The binder covered a surface made of helices, a strand and adjoining loop residues on its target, a GIY-YIG domain-containing protein from Pseudomonadota. All structures and binding outcomes described here were predicted by computation, not measured.

Target sequence: MPADRTWWLYLIECRGGGIYTGIALDVEKRYQQHVTGKGARYTRMNPPVRLLARRAYPDHRSAAQAERQIKQLAPLEKRQLAIALHNHG

Starting minibinder, 89 residues: QDVSAEFDGDNLVITLTVPEGFKPLVALVSFEDENKIVLELVKVKKKKLKLDGNTLTFKIPKKKLPKVDDNVIFLVAAIGTIVVVYKKQ

The two are predicted to dock like this:
């Protein structure tokens, strides 16, 4: 079987200051889907301002677990995390 | 920022210096390999963060850690607006 592909967790700053959390194999393609209104209801209602951060995971399961953990953060915590990761690189 | 990470029994004890007036919200600790692939992400809730002066201390149970013998691990902690990187030898 081929090796598992790298999955990326990504954080999008949206209009209004909210942070959208998602996972994808190809973050740039997924981000463009959000930008063009083909991504998710949240990012249609709150258009993307910029892609703040992405983090690599070894497989879908671990990326999805991280996504769930980040989605459980309070809005302020999620925003502070996204900004910190953006500044860290 | 100086960070230390030492085992105390079944816990990894993490200690770091934080700026004056720091108000902890949550710590997210990322265990990564040398290629920045996240092997594990651990969330530490505010109630488990112990602040004494400018010294912040918290613990991660050993069972939540990745298998460290096979990988170089970078410890990244997001606490409020701080992201801390630690490389395990």
């Amino acid at each position: 079987m081929p090796a598992d592909r790298t999955w990326w967790l990504y954080l999008i700053e949206c209009r209004g200051g909210g942070i959208y959390t998602g996972i994808a194999l190809d973050v740039e393609k997924r981000y463009q889907q959000h930008v063009t209104g083909k991504g998710a209801r949240y990012t249609r209602m709150n258009p993307p301002v910029r892609l703040l951060a992405r983090r690599a995971y070894p497989d879908h399961r671990s990326a999805a677990q991280a996504e769930r953990q980040i989605k459980q953060l309070a809005p302020l915590e999620k925003r502070q995390l996204a900004i910190a990761l953006h500044n860290h690189g | 920022q100086d960070v230390s990470a030492e085992f105390d029994g079944d816990n990894l004890v993490i200690t770091l210096t934080v700026p004056e007036g720091f108000k902890p919200l949550v710590a997210l600790v990322s265990f990564e390999d040398e290629n920045k692939i996240v092997l594990e992400l651990v969330k530490v809730k505010k109630k488990k963060l112990k602040l004494d002066g400018n010294t912040l201390t918290f613990k991660i149970p050993k069972k939540k850690l990745p298998k460290v013998d096979d990988n170089v691990i970078f410890l990244v902690a997001a606490i409020g607006t701080i992201v801390v990187v630690y490389k395990k030898q």

The first mutant, S30E with K67R, ranked higher than the start. On binder strand 3, Ser30 had only grazed the target's Arg55, whereas the longer, negatively charged Glu30 formed a salt bridge with it. Loop position 67 had no lasting target contact before or after. The bridge was the likelier cause, though the swaps were not separated, and both passed into the current lead.

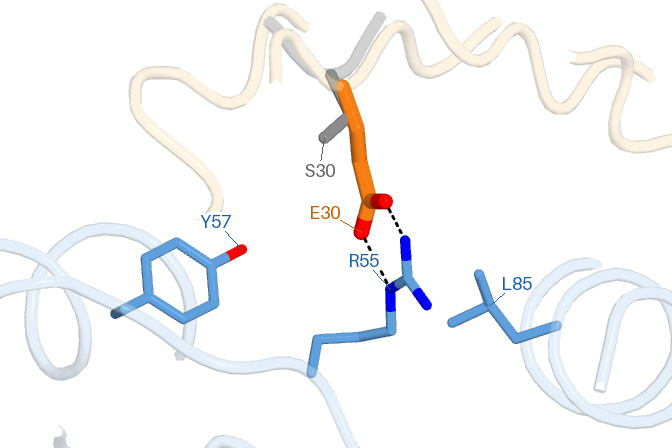
S30E beside target Arg55, Tyr57 and Leu85, with the old side chain gray, the new one orange and target residues blue. These views use one predicted model apiece and draw its polar contacts as dashes; only those that persist from model to model count as bonds in the text.

L25K with I37Y greatly reduced predicted binding. Leu25 on strand 3 had rested against target Glu77, and Ile37, in a loop, against target Ala56, Tyr57 and Pro58. The mutant could not be placed reliably, so neither the new charge nor the larger ring could be singled out.

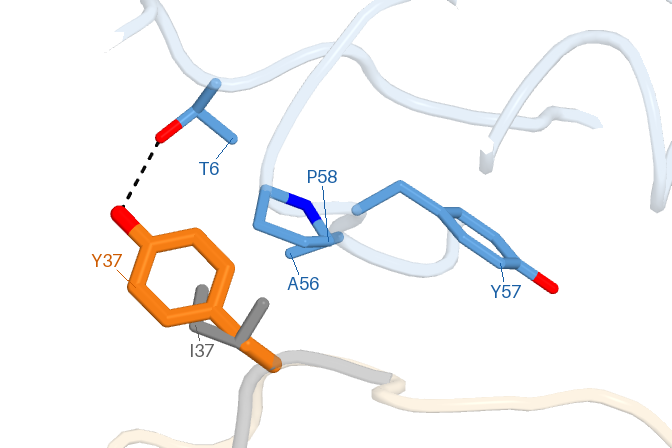
I37Y with target Thr6, Ala56, Tyr57 and Pro58.

L28T ranked far below the current lead. Leu28 on strand 3 had lain against target Leu81, and the mutant had no dependable binding position. Threonine, being shorter and partly polar, probably covered this hydrophobic spot poorly.

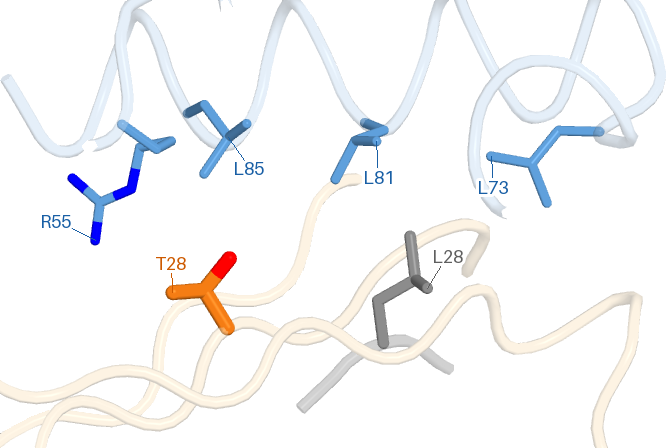
L28T laid onto the earlier design's pose, with target Arg55, Leu73, Leu81 and Leu85.

Combining V38A and I82F brought a large predicted loss. The binder's loop residue Val38 had touched target Tyr57 and shared a backbone hydrogen bond with target Ala56, while Ile82 on strand 8 had no stable contact. Alanine can make the same bond but offers less surface to the ring. That may have mattered, but the mutant's placement was uncertain and Phe82 could also have been responsible.

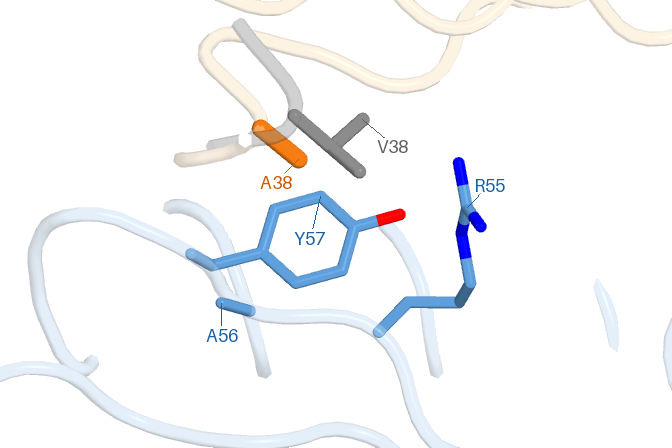
V38A with target Arg55, Ala56 and Tyr57.

L28I greatly improved predicted binding and was carried forward. Ile28 kept leucine's contact with target Leu81 and also reached target Leu73. Threonine branches near the backbone just as isoleucine does, so the position appeared to favor that shape only in a larger, wholly nonpolar side chain.

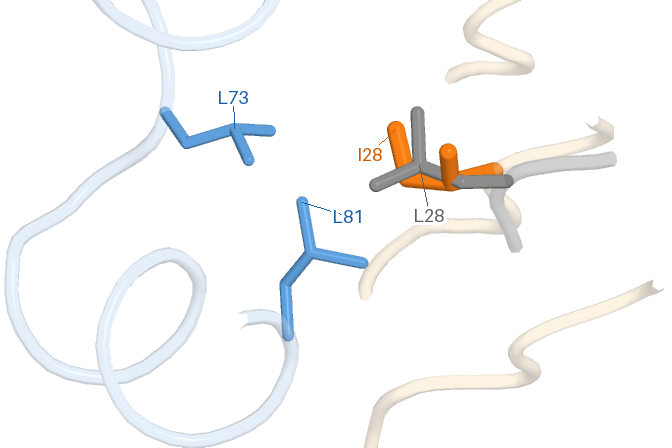
L28I with target Leu73 and Leu81.

With K43R and I79R, predicted affinity decreased sharply. Lys43 on strand 4 had hydrogen-bonded to target Gln72 and leaned on Leu73, while Ile79 on strand 7 had fitted against target Glu77, Gln80 and Leu81. No trustworthy complex emerged. Replacing a packed isoleucine with a long, charged side chain was the more drastic change, but its effect was not isolated.

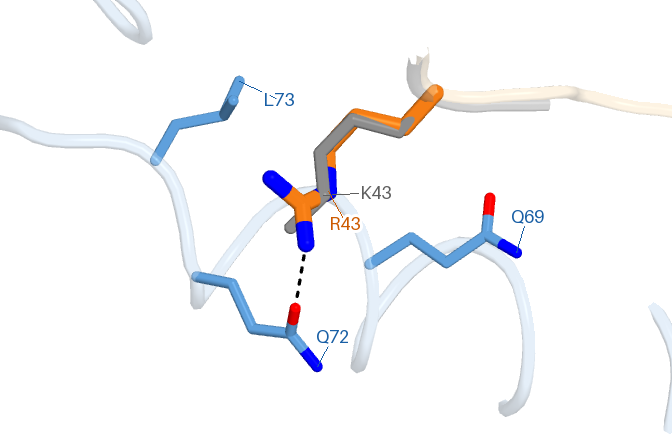
K43R with target Gln69, Gln72 and Leu73.

L41Y underperformed the current lead in silico by a wide margin. Leu41 on strand 4 had nestled against Ala66, Gln69 and Ile70 of a target helix. Tyrosine's rigid ring may have been too large for that space, although there was no reliable model to confirm it.

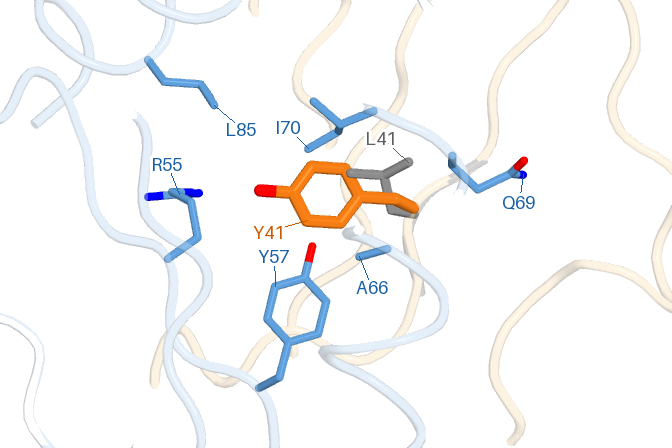
L41Y laid onto the earlier design's pose, with target Arg55, Tyr57, Ala66, Gln69, Ile70 and Leu85.

I37G ranked far lower, and its position on the target was unresolved. Glycine removed the side chain that had covered target Ala56, Tyr57 and Pro58. It may also have loosened the loop that held the binder's Val38 against the target strand.

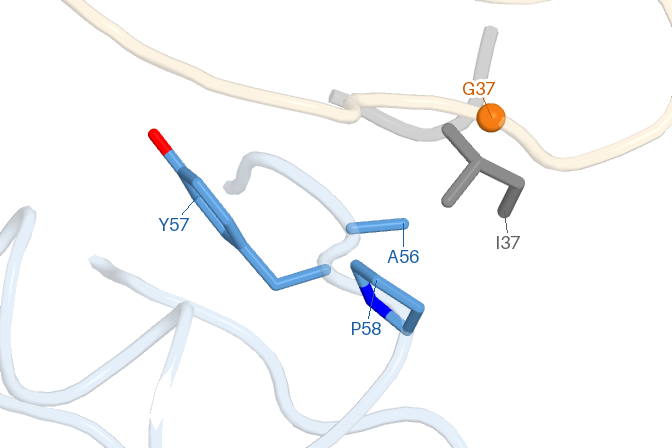
I37G laid onto the earlier design's pose, with target Ala56, Tyr57 and Pro58.

A77I gave a predicted gain and joined the current lead. Ala77 on strand 7 had scarcely reached target Leu81, but Ile77 pressed against Leu81, Ala84 and Leu85 of that helix. The larger side chain presumably filled spare room over a hydrophobic patch. Elsewhere, binder Val38 gained contact with target Arg55.

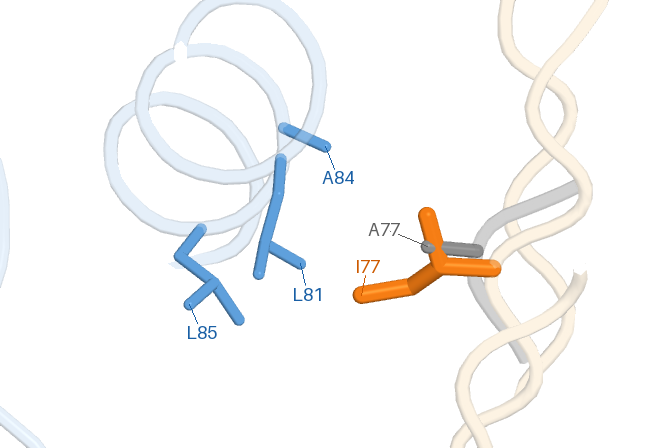
A77I with target Leu81, Ala84 and Leu85.

L75Q increased predicted affinity and was kept. On strand 7, Leu75 had brushed target Arg55 and Leu85, and Gln75 did the same while also skimming His88. The binder's Lys87 gained a hydrogen bond to the backbone of target His88. A polar amide may have suited this loosely packed, partly polar spot better than leucine did.

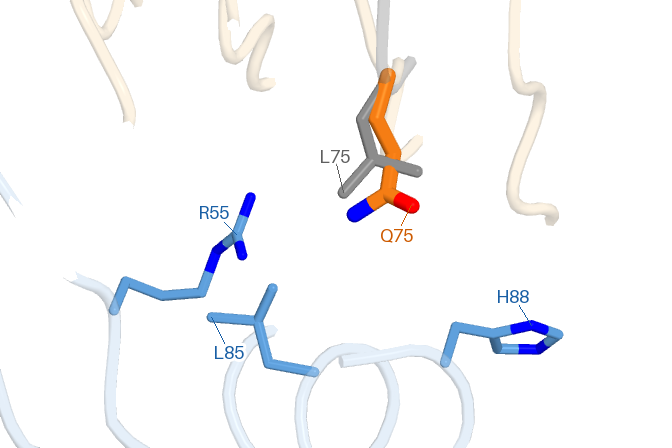
L75Q with target Arg55, Leu85 and His88.

The mutant carrying L25F and L39F showed a large predicted loss. Leu25 had made only glancing contact with target Glu77, as had Leu39, on strand 4, with target Ser62. Those light contacts did not explain the result, and the mutant yielded no credible arrangement to inspect.

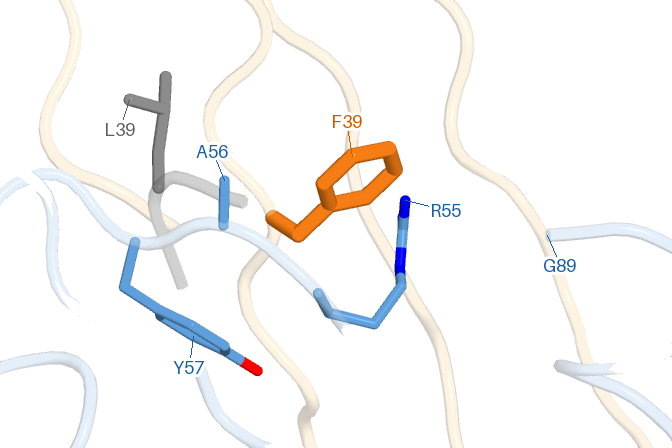
L39F laid onto the earlier design's pose, with target Arg55, Ala56, Tyr57 and Gly89.

I37V strongly reduced predicted binding. Val37 still met target Ala56 and Tyr57 but no longer Pro58, and the salt bridge from binder Glu32 to target Arg55 disappeared. Isoleucine's extra carbon seemed to be needed to reach the proline, and perhaps to seat the neighboring part of the binder.

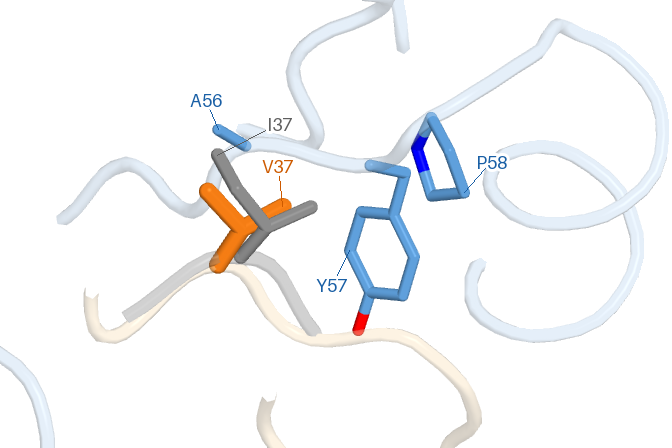
I37V with target Ala56, Tyr57 and Pro58.

L41D with K87P ranked far lower than the current lead. Asp41 contacted and hydrogen-bonded to target Tyr57 but gave up leucine's fit against target Ala66, Gln69 and Ile70. Pro87 on strand 8 lost the bond to target His88. Binder Ile28 and Lys43 also parted from target Leu73, and binder Val38 from target Arg55. A charge at a packed site or a proline in a strand could each have caused such widespread loosening.

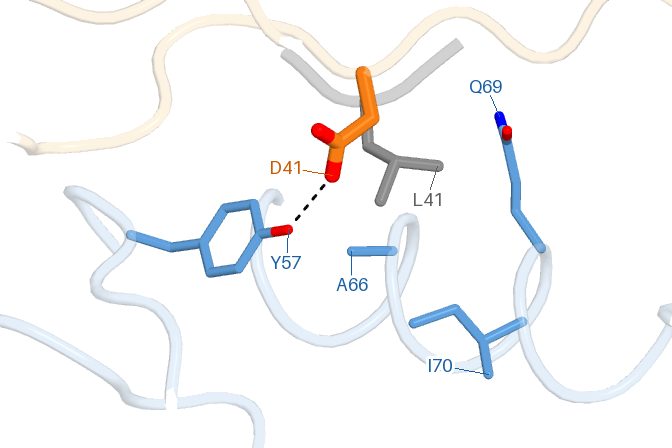
L41D with target Tyr57, Ala66, Gln69 and Ile70.

Q75F underperformed in silico. Phe75 lay more firmly against target His88 than glutamine had, but binder Lys87 lost its hydrogen bond to that residue's backbone. The bond was present with glutamine at 75 and absent with both leucine and phenylalanine, which suggested that it counted for more than added packing.

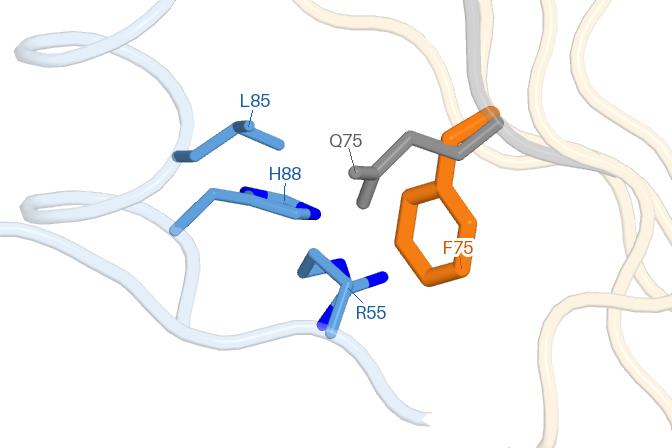
Q75F with target Arg55, Leu85 and His88.

Predicted affinity decreased with V83Q. On strand 8, Val83 had sat against target Gln80, whereas Gln83 moved to target Ala84, and the backbone of binder Gly80 gained a hydrogen bond to target Gln80. The new contacts apparently did not make up for losing a compact, strand-favoring valine.

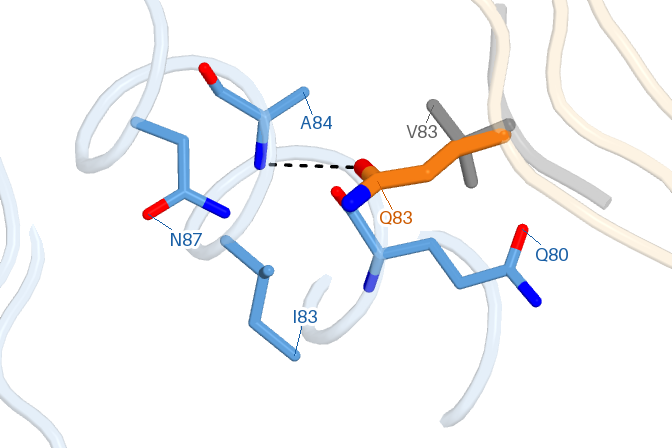
V83Q with target Gln80, Ile83, Ala84 and Asn87.

E40D produced a large predicted loss and left the binder's placement in doubt. Glu40 on strand 4 had only skimmed target Gln65, and aspartate kept its charge on a shorter side chain. The contacts did not account for this outcome.

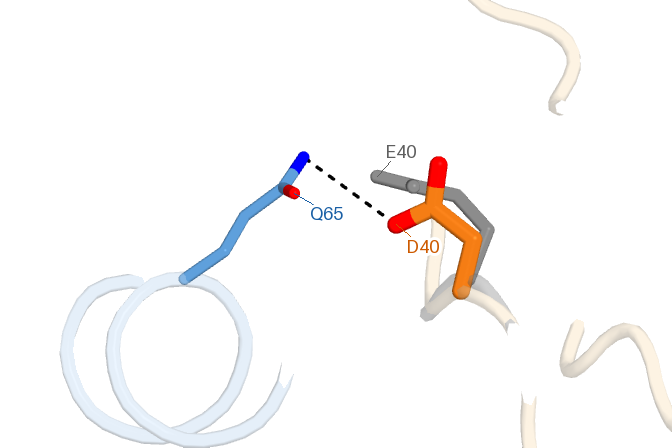
E40D with target Gln65.

L25M left predicted binding essentially unchanged, so the current lead stood. Met25 made fuller contact with target Glu77 than leucine had. A flexible nonpolar side chain seemed to be tolerated there, though lying closer to a charged residue brought no evident benefit.

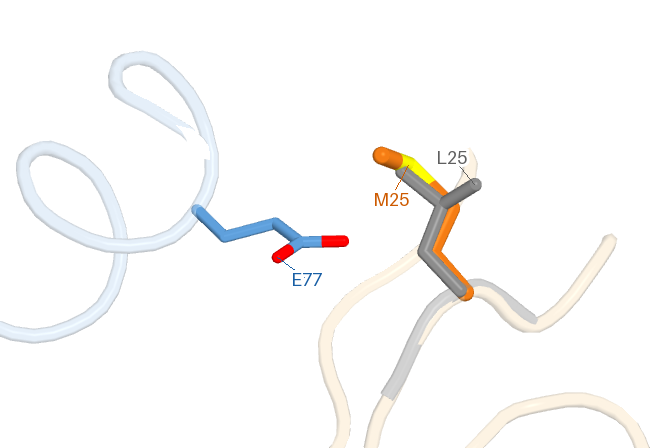
L25M with target Glu77.

E40Q ranked about level with the current lead and was not adopted. Gln40 touched target Gln65 as lightly as glutamate had. Taken with E40D, this suggested that length mattered more than charge at the position.

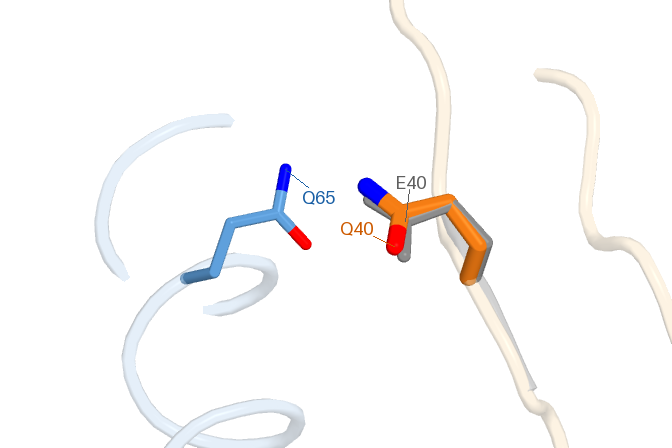
E40Q with target Gln65.

The best design overall carried L28I, S30E, K67R, L75Q and A77I. It ranked far higher than the start, and its interface was predicted with confidence.

Final sequence: QDVSAEFDGDNLVITLTVPEGFKPLVAIVEFEDENKIVLELVKVKKKKLKLDGNTLTFKIPKKKLPRVDDNVIFQVIAIGTIVVVYKKQ

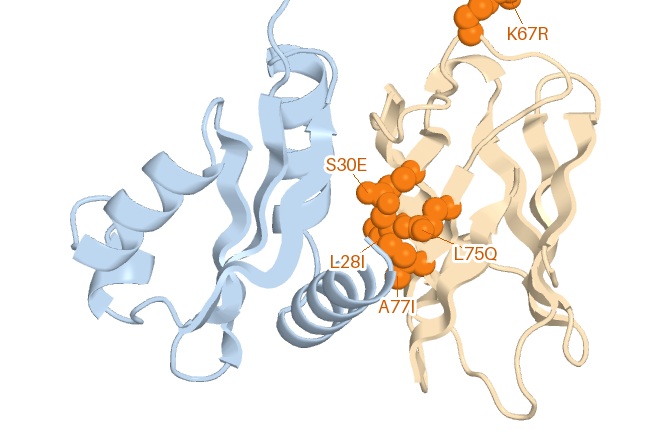
The final complex, with the target pale blue, the binder pale orange and side chains that differ from the start as orange spheres.

The predictions favored a binder that laid branched, nonpolar side chains against the target's helices. Ile28 covered target Leu73 and Leu81; Leu41 covered target Ala66, Gln69 and Ile70; and Ile77 covered target Leu81, Ala84 and Leu85. The binder's Val26, Ile79, Val83 and Val85 extended that surface. Along the target strand, the preference was for isoleucine at 37, long enough to reach target Pro58, next to Val38 with its backbone bond to target Ala56. Polar binder residues completed the modelled interface: Glu30 and Glu32 paired with target Arg55, Lys43 bonded to target Gln72, and Lys87 bonded to the backbone of target His88 when position 75 was glutamine.

The predictions argued against shortening binder residue 37 or 40, and against threonine at 28, tyrosine at 41, phenylalanine at 75 and glutamine at 83. Charges at the packed positions 41 and 79 also looked worth avoiding, although each was tried only alongside another swap.